User: What is the target, and where does the nanobody sit on it?

Target sequence: MFGMKPPLRLAIAALLLDGTPRTAQAVFEALAPDYPGERQLSPATVEAHLSALKAVGIVRAEDEAVDAFGSLILSFALTGYGRKKVEAAL

Starting nanobody: EVQLVESGGGLVQPGGSLRLSCAASGFTFHYGYMSWVRQAPGKGLEWIGRITLFGITRYNPSLKSLVTISRDNSKNTLYLQMNSLRAEDTATYYCARLDFGGGGFDYWGQGTTVTVSS

The two are predicted to dock like this:
Amino acid sequence: MFGMKPPLRLAIAALLLDGTPRTAQAVFEALAPDYPGERQLSPATVEAHLSALKAVGIVRAEDEAVDAFGSLILSFALTGYGRKKVEAAL
Amino acid sequence: EVQLVESGGGLVQPGGSLRLSCAASGFTFHYGYMSWVRQAPGKGLEWIGRITLFGITRYNPSLKSLVTISRDNSKNTLYLQMNSLRAEDTATYYCARLDFGGGGFDYWGQGTTVTVSS
């Protein structure tokens, strides 16, 4: 795995290993340079992956906020279970 | 307290090769994005490249044929391999930890000096 691009959902989860809650936008910005031409990589698709990871207990939503336009902004963090699963897959 | 300590600099002849090291402590090295930056005498900072926690590299396009960044997570060490060195590569070389996603650098080393000269 080291030196090879991981599957996108794993890459998204692994960026949360540093323990800091992150928004979907922040995760997208960190990944975009390494996935040139990936048509399914956007803030919206990152959010969809984070939602799927939340549904299976890998991440949890934290630090809810509302932007200037009234839209909900979520930050995501790994659960204890999620950290174990992510570390095992790396 | 994050610490980054570069080493391996020195005098090298044109056309030569050199590997620099950066010893890291005070954070979980394996999860960090790490970078190399250089500053030639009297010049500004020039970004060399960075490596992610996955080992994926990006390089300054003008340098990518001359440099290779790698990391050894078991030794908490970042490396810069430089080949085909020229006088214009004379500089102080710094390792730095990237803020999340490469938005900026939050910690820097003291630098190690490379002189390329006959």

Expert: The target is an ArsR family transcriptional regulator from Bilophila. Its site combines a largely nonpolar helical surface, the N-terminal loop and several charged side chains. A model predicts every structure and outcome here, and none comes from a binding measurement.

Numbering runs sequentially along each chain, without an antibody scheme. Initially, binder F54 lies against target P6, A11, A14 and L90, binder F100 covers target L15, R22, A26, V27 and A30, and binder R50 forms a salt bridge with target D34.

User: What do F54L, I56W and R58Y do together in CDR2?

Expert: The modelled interaction gets weaker, so the starting design stays. Beforehand, F54 adds a backbone hydrogen bond with target G3 to its packing, I56 rests on target K5 and D34, and R58 on target P33. The candidate has no reliable placement, and no single change can be blamed.

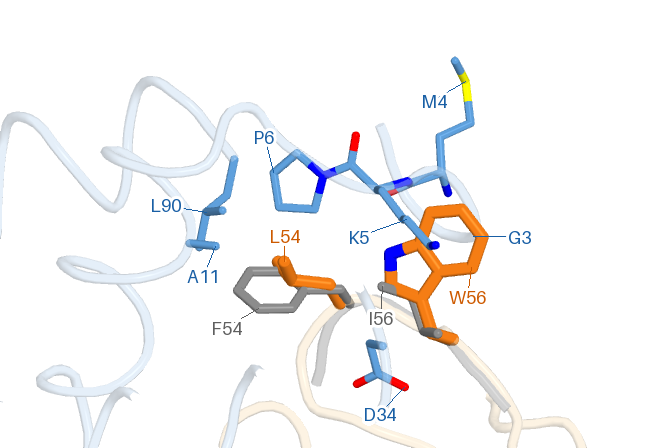
F54L and I56W overlaid on the earlier pose, with old side chains gray, new ones orange and target residues, including K5, P6 and D34, blue. These views use one predicted model apiece and draw its polar contacts as dashes; the text follows the consensus of the predictions, so the two can differ.

User: What about L53W, also in CDR2?

Expert: It is inferior to the start by the score. L53 only grazes target F2, A14, L15 and L17, and with tryptophan the pose becomes uncertain. The large ring may need more room than this spot offers.

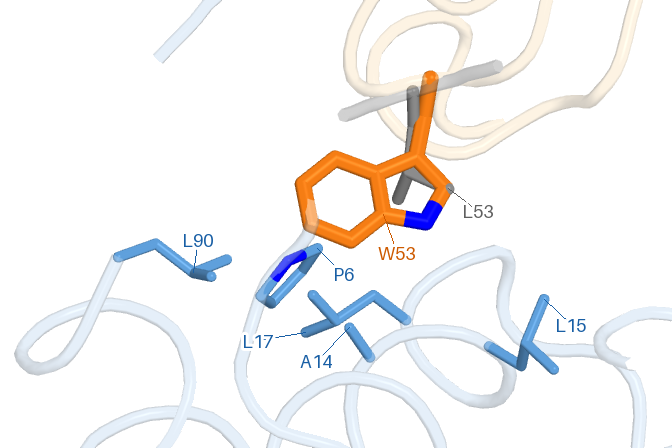
L53W beside target A14, L15 and L17.

User: How does F100Y fare in CDR3?

Expert: The modelled interaction is essentially unchanged, and F100 stays. Tyrosine keeps the packing on target L15, R22 and A30 and hydrogen bonds to the L15 backbone, while binder D99 gains a salt bridge to target R22. Lost packing on target A26 and V27 may cancel those gains.

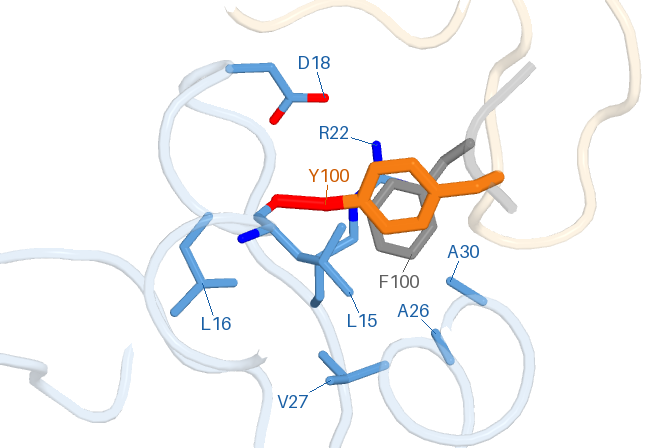
F100Y among target L15, R22, A26, V27 and A30.

User: And R50G, T52S and G55K in CDR2?

Expert: The modelled interface deteriorates relative to the start. Glycine cannot reproduce the salt bridge from R50 to target D34, whereas T52 only brushes that aspartate and G55 skims target F2 and G3. Losing the charge pair is a plausible cause, but the changes come together and the new pose is unresolved.

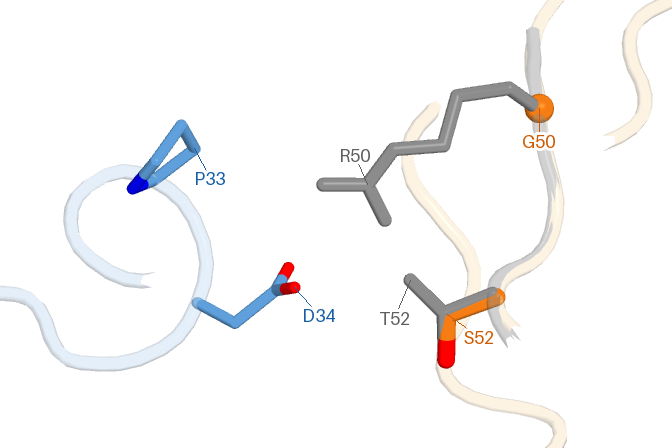
R50G and T52S superimposed on the earlier pose, near target P33 and D34.

User: What happens with F100D?

Expert: This candidate scores as inferior to the start and cannot be placed with confidence. Aspartate might seem a partner for target R22, but a short, charged group probably cannot replace a ring lying across target L15, A26, V27 and A30.

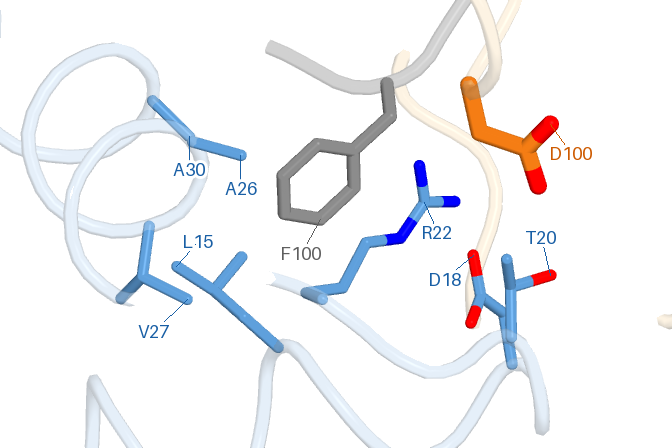
F100D overlaid on the earlier pose, with target L15, R22 and A30.

User: What does R58L do in CDR2?

Expert: The modelled interface improves, making this the best design so far. Arginine packs against target P33, while leucine only just reaches it, so the contacts do not explain the gain. A compact nonpolar side chain may simply be easier to accommodate beside proline.

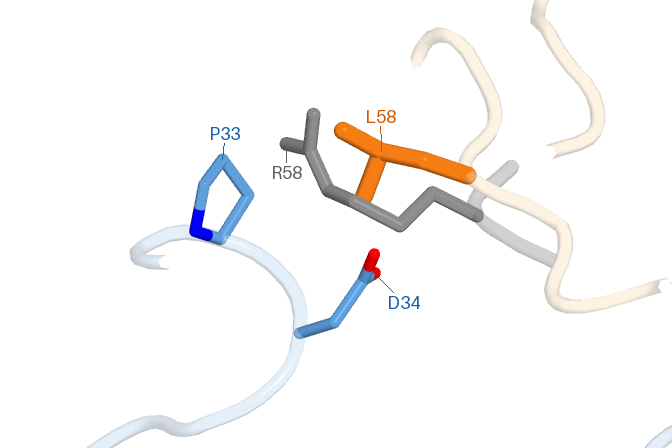
R58L next to target P33 and D34.

User: How about H30R and G32N in CDR1, with G102A in CDR3?

Expert: The modelled interaction gets much stronger, and all three join R58L in the best design so far. None of the old residues holds a steady contact. Now R30 lightly touches target E87, N32 target D18, and A102 target R22, although F54 loses its packing on target L90. Charge attraction or stiffer loops after replacing glycines could help, but the contributions cannot be separated.

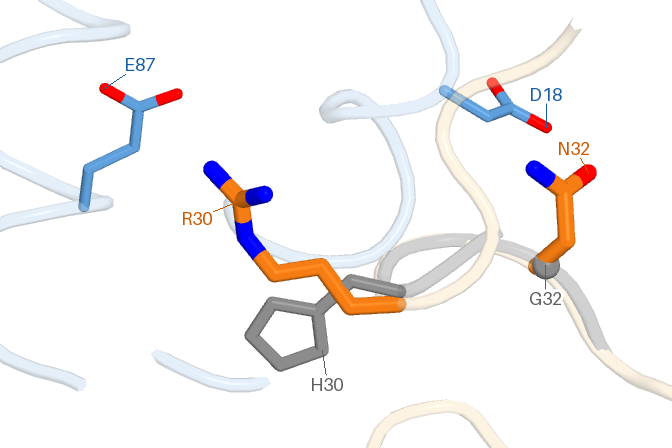
G32N and H30R with target D18 and E87.

User: What is the effect of F100M?

Expert: By the score, it is far inferior to the best design so far. There, F100 sits against target L15, R22 and A30, while methionine leaves no dependable pose. Since tyrosine is tolerated and aspartate is not, this suggests a need for a flat aromatic ring beyond nonpolar character alone.

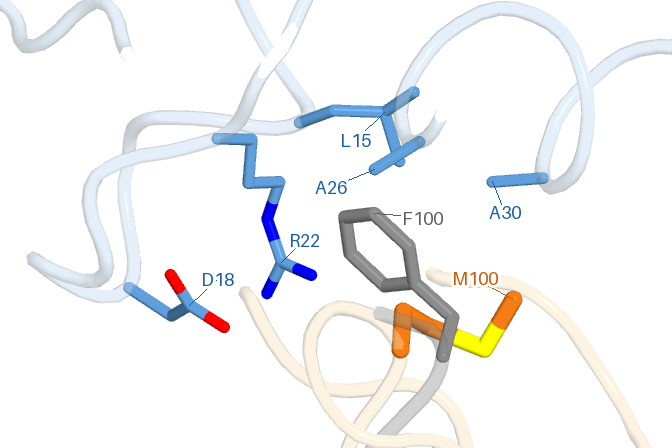
F100M near target L15, R22 and A30.

User: And Y33F in CDR1?

Expert: The modelled interaction gets stronger, and the change is carried forward. The ring still lies on target L15 and now also meets target A30, while binder L58 settles against target P33. Removing the hydroxyl probably suits this nonpolar patch, where a polar group is costly to bury without a partner.

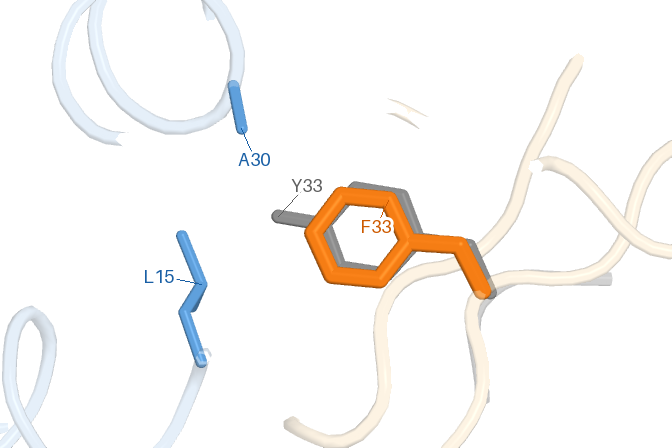
Y33F beside target L15 and A30.

User: What follows from L58T?

Expert: The modelled interface deteriorates sharply, so L58 stays. Leucine's packing on target P33 gives way to glancing contact with target P33 and D34. Threonine is shorter and more polar, and may cover the proline ring poorly.

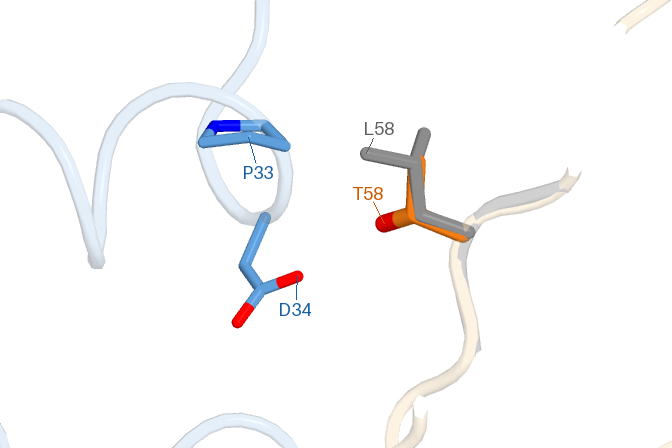
L58T with target P33 and D34.

User: What about T52N and L53V in CDR2, plus D99N in CDR3?

Expert: The modelled interaction gets much weaker, and none is kept. N52 turns a faint contact with target D34 into a hydrogen bond, but V53 loses leucine's packing on target A14, and N99 reduces the salt bridge with target R22 to a hydrogen bond. Elsewhere, binder Y31 gains contact with target D18, while F54 loses its backbone bond to target G3 and framework R71 its packing on target F2. The losses apparently outweigh the gains, though no change is isolated.

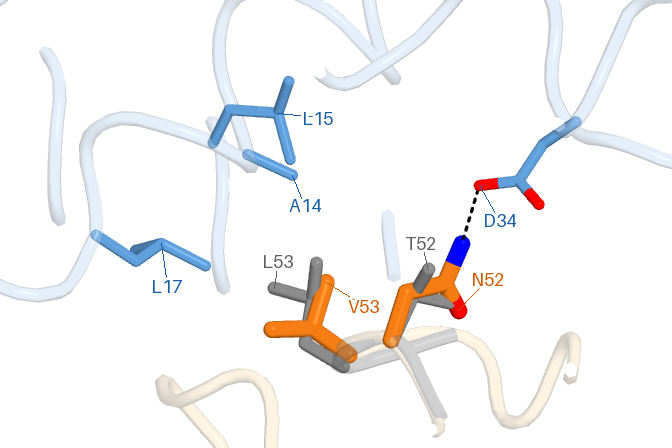
L53V and T52N with target A14, L15, L17 and D34.

User: How does F54V compare?

Expert: It is far inferior by the score to the best design so far. F54 lies over target P6, A11 and A14 with its backbone bonded to target G3, whereas the valine candidate has no settled pose. A small branched side chain probably cannot span that surface.

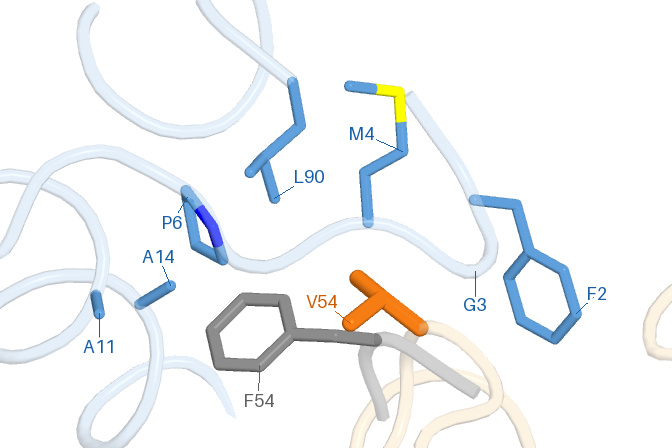
F54V superimposed on the earlier pose, among target G3, P6, A11 and A14.

User: What do Y31W, T57H and G101Q do, one in each CDR?

Expert: The modelled interface deteriorates greatly, and the candidate is set aside. Y31 packs against target L17 and E87 and hydrogen bonds to the latter, while T57 merely skims target D34, and G101 target R22 and A26. Losing the tyrosine hydroxyl may matter, but with an uncertain pose, any of the three larger side chains could be responsible.

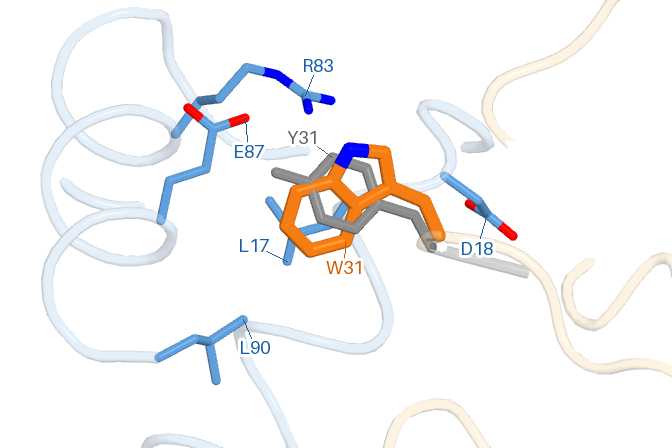
Y31W overlaid on the earlier pose, near target L17, D18 and E87.

User: And F54A?

Expert: The modelled interaction is much weaker than in the best design so far, with no trustworthy placement. Alanine could in principle keep the backbone bond to target G3, but its methyl group cannot cover target P6, A11 and A14. As with valine, the missing ring is the likely cause.

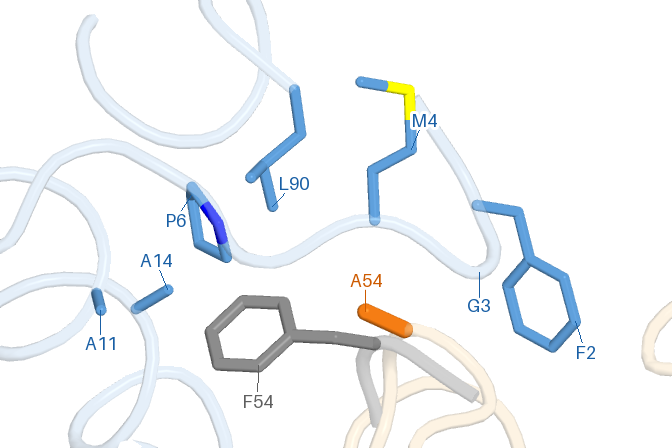
F54A placed on the earlier pose, with target G3, P6, A11 and A14.

User: What does G55L do in CDR2?

Expert: The modelled interface deteriorates, so glycine stays. G55 only brushes target F2 and G3. Leucine packs against target F2, but binder R71 loses its own contact there, while binder Y31 gains one with target D18. Leucine may displace R71, or the loop may prefer glycine's backbone freedom.

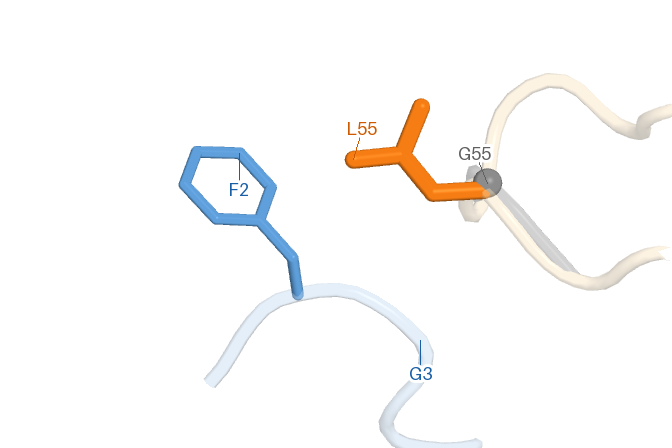
G55L beside target F2 and G3.

User: How does R50Y turn out?

Expert: The score makes it far inferior to the best design so far, and its pose is unreliable. Neutral tyrosine cannot form arginine's salt bridge with target D34. That points to a role for the positive charge, consistent with the candidate containing R50G, although the ring's shape may also interfere.

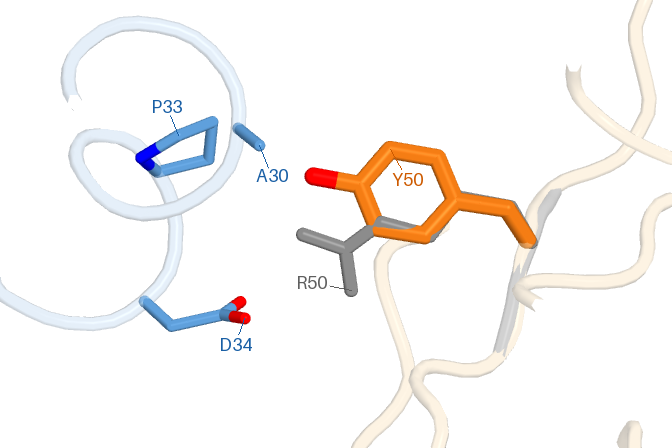
R50Y overlaid on the earlier pose, near target A30, P33 and D34.

User: Which design is best overall?

Expert: It is the one carrying H30R, G32N, Y33F, R58L and G102A. It is far superior to the start by the score, and its interface is predicted with confidence.

Its sequence is: EVQLVESGGGLVQPGGSLRLSCAASGFTFRYNFMSWVRQAPGKGLEWIGRITLFGITLYNPSLKSLVTISRDNSKNTLYLQMNSLRAEDTATYYCARLDFGAGGFDYWGQGTTVTVSS

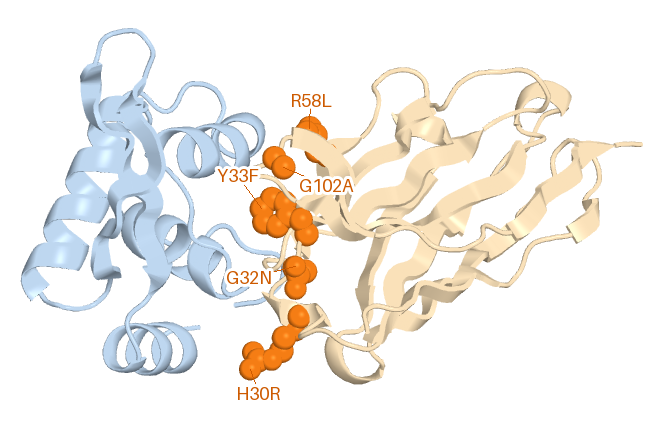
The whole final complex, with the target pale blue, the binder pale orange and side chains that differ from the start as orange spheres.

User: What does this target want from a binder?

Expert: The predictions favor aromatic rings on its nonpolar patches: F54 over target P6, A11 and A14, F100 across target L15, R22, A26 and A30, and F33 on target L15 and A30. Tyrosine is about as good at binder position 100, but less favorable at 33. Aliphatic side chains complete the packing, with L53 on target A14, I56 along the target's N-terminal loop and L58 on target P33.

The favored design also gives the target's charges partners: R50 for target D34, D99 for target R22 and Y31 for target E87, though the last two are varied only alongside other changes. Binder R30, N32 and A102 are favored as a group.

The predictions argue against nonaromatic replacements at binder positions 54 and 100, removing the charge at 50, threonine at 58, and extra bulk at 53 or 55.